Biochemist: The target is a DUF3791 domain-containing protein from unclassified Adlercreutzia: MAKDSEKMVDYMVMIVNEYADFSGISQKEAFSRLLSCGGIDALEESYEIEHTLPVSSTLDALNALYARSRAGLA

The starting nanobody, numbered sequentially, is: QVQLQESGGGLVQAGGSLRLSCAASAALSSFRYIGWYRQAPGKERAAAAAAAPDNGTYAADSVKGRFTISRDNAKNTVYLQMNSLKPEDTAVYYCAARLVSDPSKRYWGQGTQVTVSS

Folding the sequences together gives this model.
């Protein structure tokens, strides 16, 4: 249980860092964006599958989620 | 909005095989993943196996080498071939998927019971 949590946290940190680079923003701002749109929760919820997927596809999915949340999509 | 319909569950003796199907109401290419979670009695629901774009697949360590996932894109259907079944594989198997276009929500089927007797 603790080891699984450590691996998940390491994965989440890596994704936030990659998202920051992908988006051209600070790590603090990247985390804020992904938290606010539910991206952090989505990755955690499906961690078992998500961490095996290509990082580029994960960044695209998180970007789409953030864009959707900013648009106030119904 | 996306509907998932499982079939193929049942009762089987240990060492036996079953094949599950999950028919989706959307093209398989629209999913970030589509596959199966399972929930054994008294346990939390956990991912068992999934198909991802570009022929990618996921399988939990407990099922690797025994479960094989495959696709029929023309029928919007994924299959789970379950071989060398063990009593610990007894669970309700739920088809689950997440869309590329809206990753905020997982879609779930109603579940199909798989029971492996010793």

Structural biologist: Every structure and outcome here is a model's prediction, not a laboratory measurement.

Biochemist: Rate R32->Y with D102->Q as positive, negative or null for affinity.

Structural biologist: Negative, most likely. The binder's R32, in CDR1, forms a salt bridge with target E50 and hydrogen-bonds to S57 and T58. Its D102, in CDR3, pairs with target R68. Neutral replacements cannot keep either salt bridge, and the mutant has no reliable pose.

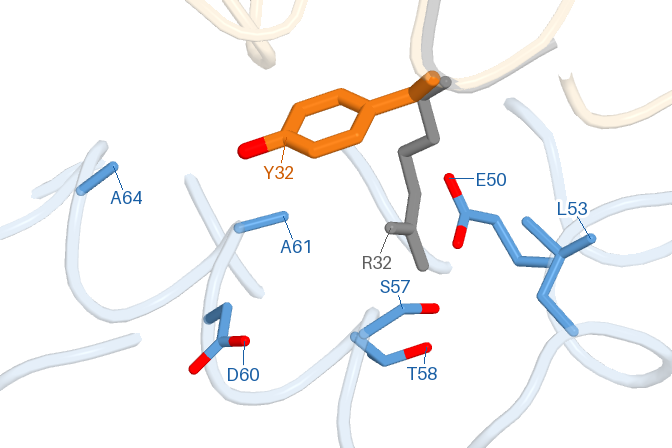
R32->Y near target E50, S57 and T58, overlaid on the parent's pose, with the old side chain gray, the new orange and target residues blue. Each close-up shows one of several predicted models, with close polar atoms joined by dashes; the discussion ignores those that don't recur across predictions.

Biochemist: If we make R32->V and Y33->P, do we lose affinity?

Structural biologist: Yes, predicted affinity falls. The binder's Y33 hydrogen-bonds to target S46 and rests against I49. Proline lacks its hydroxyl and aromatic ring, while valine lacks arginine's charge. The model cannot place this mutant with confidence.

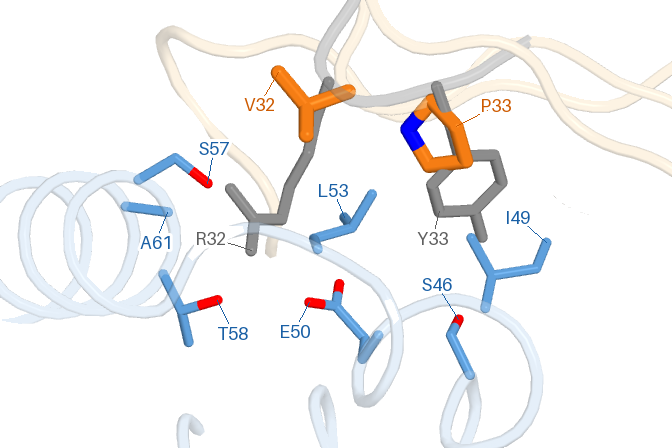
R32->V and Y33->P near target S46, I49 and E50, overlaid on the parent's pose.

Biochemist: Could R32->T, Y33->N and P103->D weaken the interaction?

Structural biologist: Yes, they likely weaken it, and the pose is uncertain. Both CDR1 side chains shorten, and a charge replaces the CDR3 proline lying against nonpolar target A61 and L65. Any of these could be responsible.

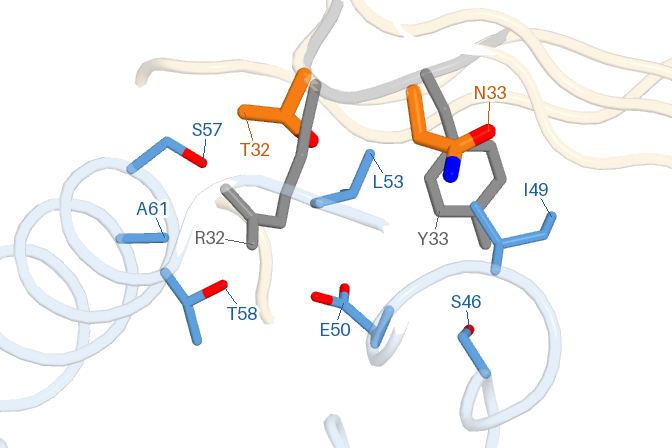
R32->T and Y33->N near target S46, I49 and E50, overlaid on the parent's pose.

Biochemist: Does D54->N with R98->A gain or lose affinity?

Structural biologist: It gains predicted affinity and becomes the parent. Position 54, in CDR2, makes no lasting contact either way. CDR3's R98 gives up its bonds to target E45 and S46, while binder P53 and S104 pick up target L53 and L65, respectively. The contacts don't clearly explain the gain.

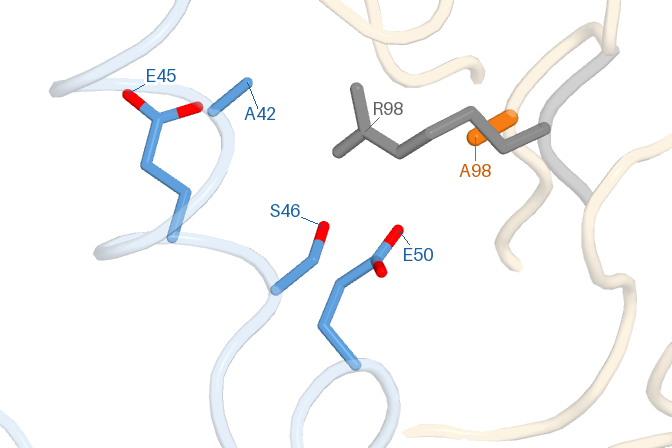
R98->A near target E45 and S46.

Biochemist: How do you rate Y33->K?

Structural biologist: Strongly negative, most likely, with no dependable pose. This lone change suggests that a flexible, charged lysine is a poor substitute for the ring covering target I49 and the hydroxyl bonding to S46.

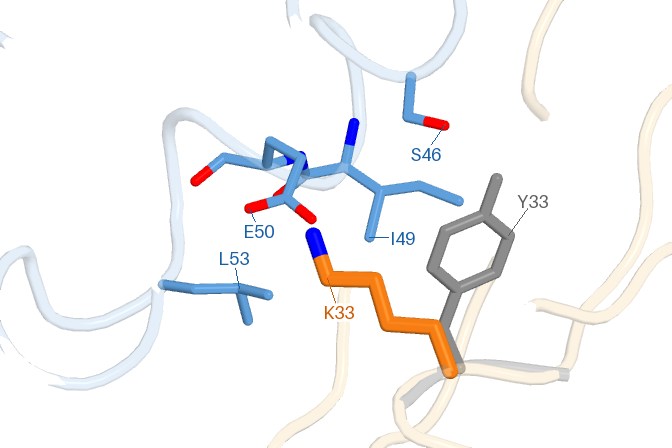
Y33->K near target S46 and I49, overlaid on the parent's pose.

Biochemist: Do we lose affinity with S101->N?

Structural biologist: No, the prediction is that we gain it, so N101 carries forward. The CDR3 serine only grazes target R68, whereas asparagine hydrogen-bonds to it through its own backbone. Binder P103 also regains target L65, so the loop may simply sit better.

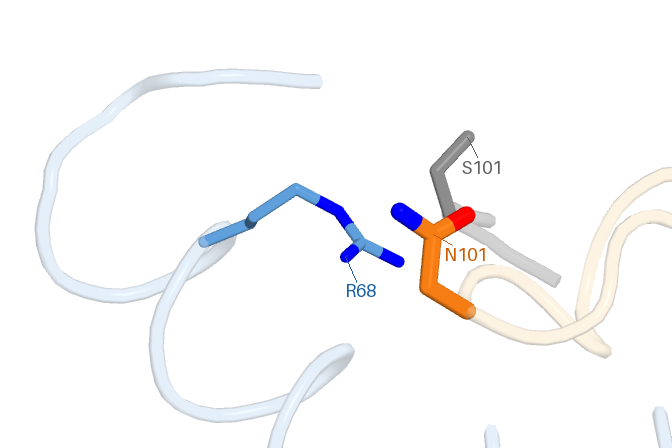
S101->N beside target R68.

Biochemist: Could R32->K with A52->F weaken binding?

Structural biologist: Yes, it likely weakens it greatly, and no clear pose emerges. Lysine keeps the charge but may not bridge target E50 and T58 as arginine does. Phenylalanine could also crowd CDR2, where alanine just brushes target L53.

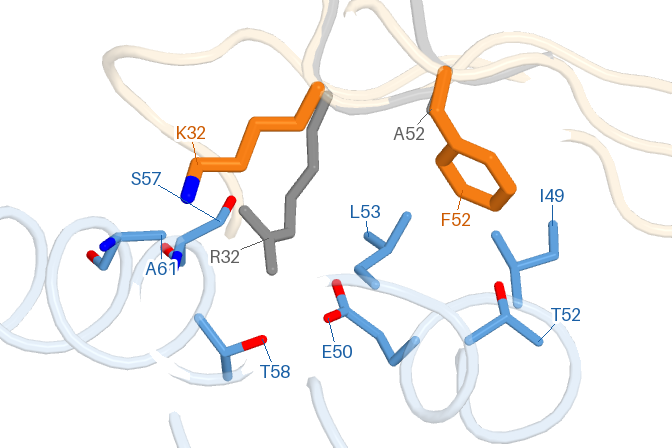
R32->K and A52->F near target E50, L53 and T58, overlaid on the parent's pose.

Biochemist: Does combining A52->G, A98->R and V100->D gain or lose affinity?

Structural biologist: It loses much of its predicted affinity. In the parent, binder A52 and V100 only skim target L53 and A61, respectively, and A98 has no stable contact. With the mutant's placement unresolved, contacts offer no explanation.

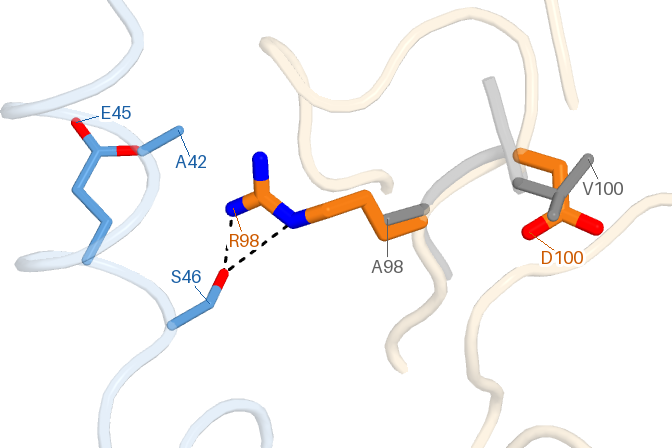
A98->R and V100->D with target A42, E45 and S46.

Biochemist: What is your rating for S104->R?

Structural biologist: Negative, most likely. The CDR3 arginine keeps serine's contact with target L65 and adds G38, but finds no salt bridge. Binder D102 also loses its packing against target R68, which may outweigh the addition.

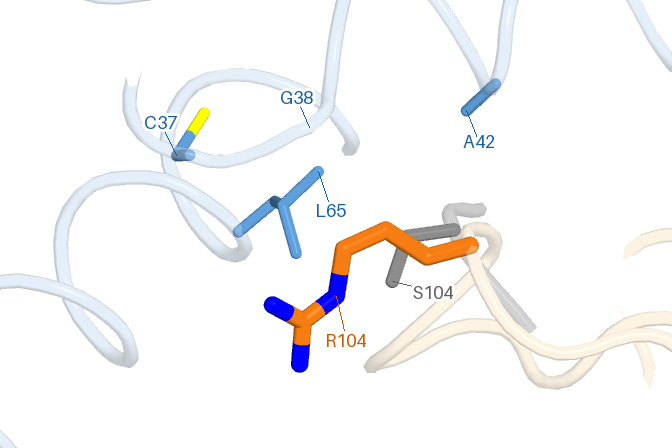
S104->R near target G38 and L65.

Biochemist: If we pair R32->I with S104->R, does affinity drop?

Structural biologist: Yes, sharply in the prediction, and the pose becomes unreliable. Isoleucine cannot supply the bonds to target E50 and T58, and the second change is already unfavorable alone in this parent.

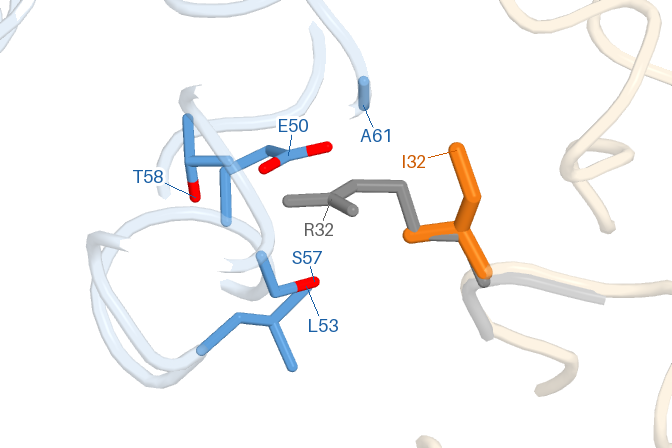
R32->I near target E50 and T58, overlaid on the parent's pose.

Biochemist: Could R32->I alone weaken the interaction?

Structural biologist: Yes, it likely weakens it severely, again without a trustworthy pose. This isolates position 32: the parent seems to rely on that arginine to engage target E50 and T58.

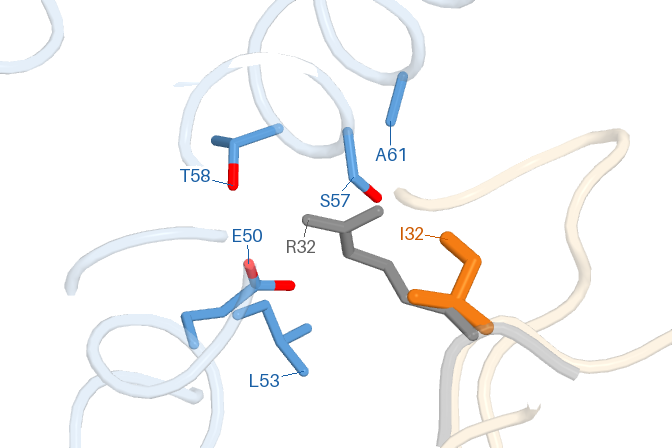
R32->I near target E50, L53 and T58, overlaid on the parent's pose.

Biochemist: Is affinity gained or lost with R32->H, Y58->E and N101->G?

Structural biologist: A great deal is lost, according to the model. Histidine reaches target E50 with a hydrogen bond instead of a salt bridge. In CDR2, replacing Y58 trades contacts with target E48 and I49 for T52 and brings an acid toward an acidic stretch. Glycine keeps the backbone bond to target R68, so the other two changes look more suspect.

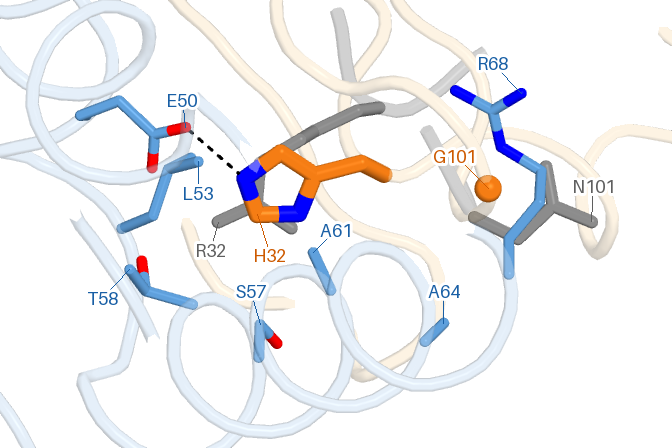
R32->H and N101->G near target E50, T58 and R68.

Biochemist: Rate A98->R together with K105->P.

Structural biologist: Positive, most likely, and this becomes the parent. The restored R98 pairs with target E45 and lies against A42. P105 makes only glancing contact with E45, but neighboring binder R106 gains a backbone hydrogen bond to it. Proline may steady CDR3, though the two changes' effects cannot be separated.

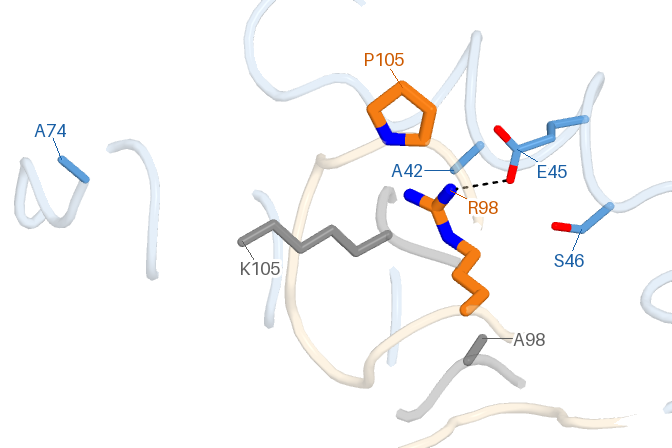
A98->R and K105->P near target A42 and E45.

Biochemist: Do Y58->F, P103->L and R106->K cost us affinity?

Structural biologist: Yes, predicted affinity falls steeply, and the pose shifts. Phenylalanine keeps target E48 and I49 but loses T52, leucine trades target L65 for A61, and lysine retains none of R106's hold on target E45. Modest substitutions together appear to loosen the fit.

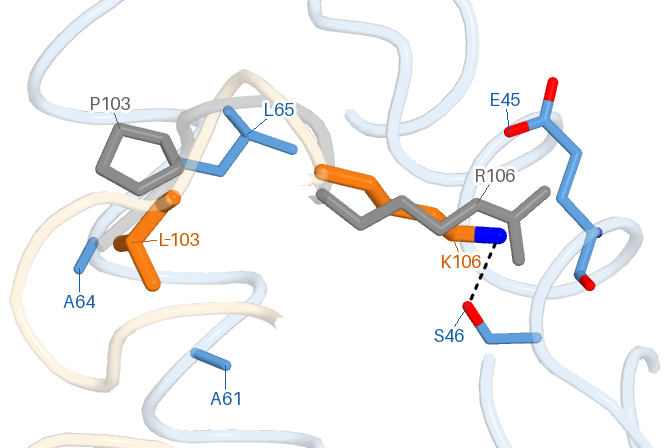
P103->L and R106->K near target E45, A61 and L65, with the parent overlaid on the new pose.

Biochemist: Might Y33->E with Y58->N weaken binding?

Structural biologist: Yes, it likely weakens it considerably. E33 still touches target I49 but loses S46, and N58 keeps only target T52. The binder moves, with its R98 switching from target E45 to E50. Removing both rings probably leaves the hydrophobic I49 poorly covered.

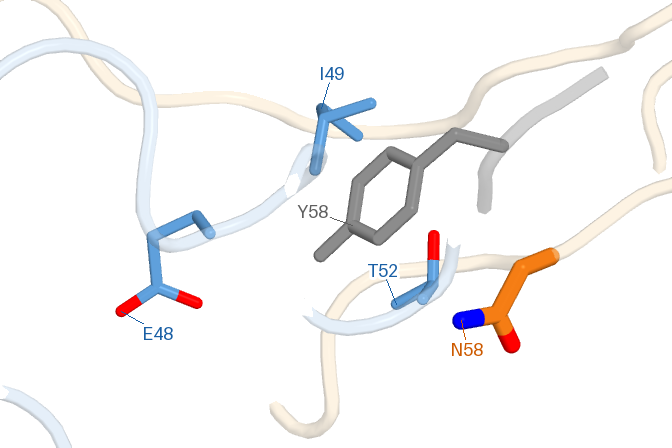
Y58->N near target E48, I49 and T52.

Biochemist: Does the mutant with R32->I, V100->D and S104->R gain or lose affinity?

Structural biologist: It gains predicted affinity and replaces the parent. The pose shifts, and I32 merely brushes target L53 and S57, while binder R98 takes over the salt bridge to target E50. R104, whose serine had no lasting contact in this parent, meets target A42 and E45, and D100 lightly touches target D60 and A61. Binder Y33 exchanges target S46 for L53. The handover of E50 may explain why losing R32 is now tolerated, but no single change earns the credit.

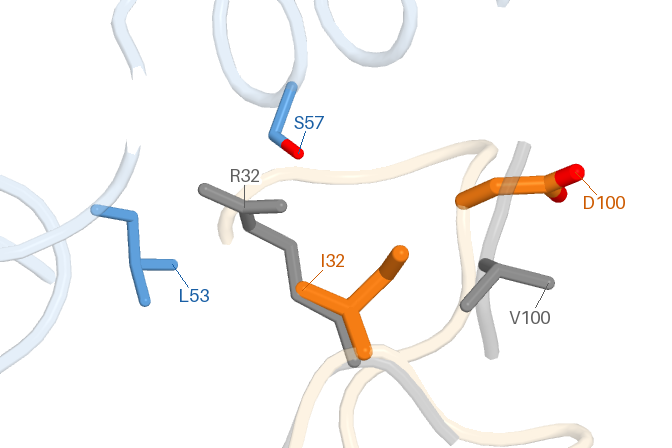
R32->I and V100->D with target L53 and S57, the parent overlaid on the new pose.

Biochemist: Which design is best overall?

Structural biologist: That last mutant, which has a confidently modelled interface and is predicted to bind far better than the start. It carries R32->I, D54->N, V100->D, S101->N, S104->R and K105->P: QVQLQESGGGLVQAGGSLRLSCAASAALSSFIYIGWYRQAPGKERAAAAAAAPNNGTYAADSVKGRFTISRDNAKNTVYLQMNSLKPEDTAVYYCAARLDNDPRPRYWGQGTQVTVSS

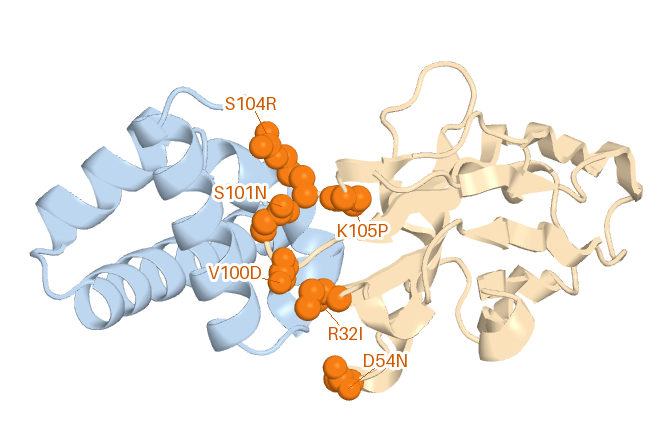
The final complex, with the target pale blue, the binder pale orange and side chains differing from the start as orange spheres.

Biochemist: What does this target want from a binder?

Structural biologist: The predictions favor a well-covered target I49, surrounded by the binder's Y33 and Y58 and framework residues Y37 and A47, with the A47 backbone bonding to target E48. They also favor an arginine paired with target E50, supplied by position 32 in the earlier poses and 98 in the final one.

In the binder's CDR3, the preferred arrangement has acidic D102 and the backbone at 101 holding target R68, compact P103 nestled among target A42, E50, A61 and L62, and R104 against target A42 and E45. In CDR2, binder N55 adds a hydrogen bond to the backbone of target T52.

They argue against charged or small replacements for Y33 and Y58, and against removing R32 unless another arginine can reach target E50. Context matters too: R32->I and S104->R each lower predicted affinity in an earlier parent, yet both belong to the best design.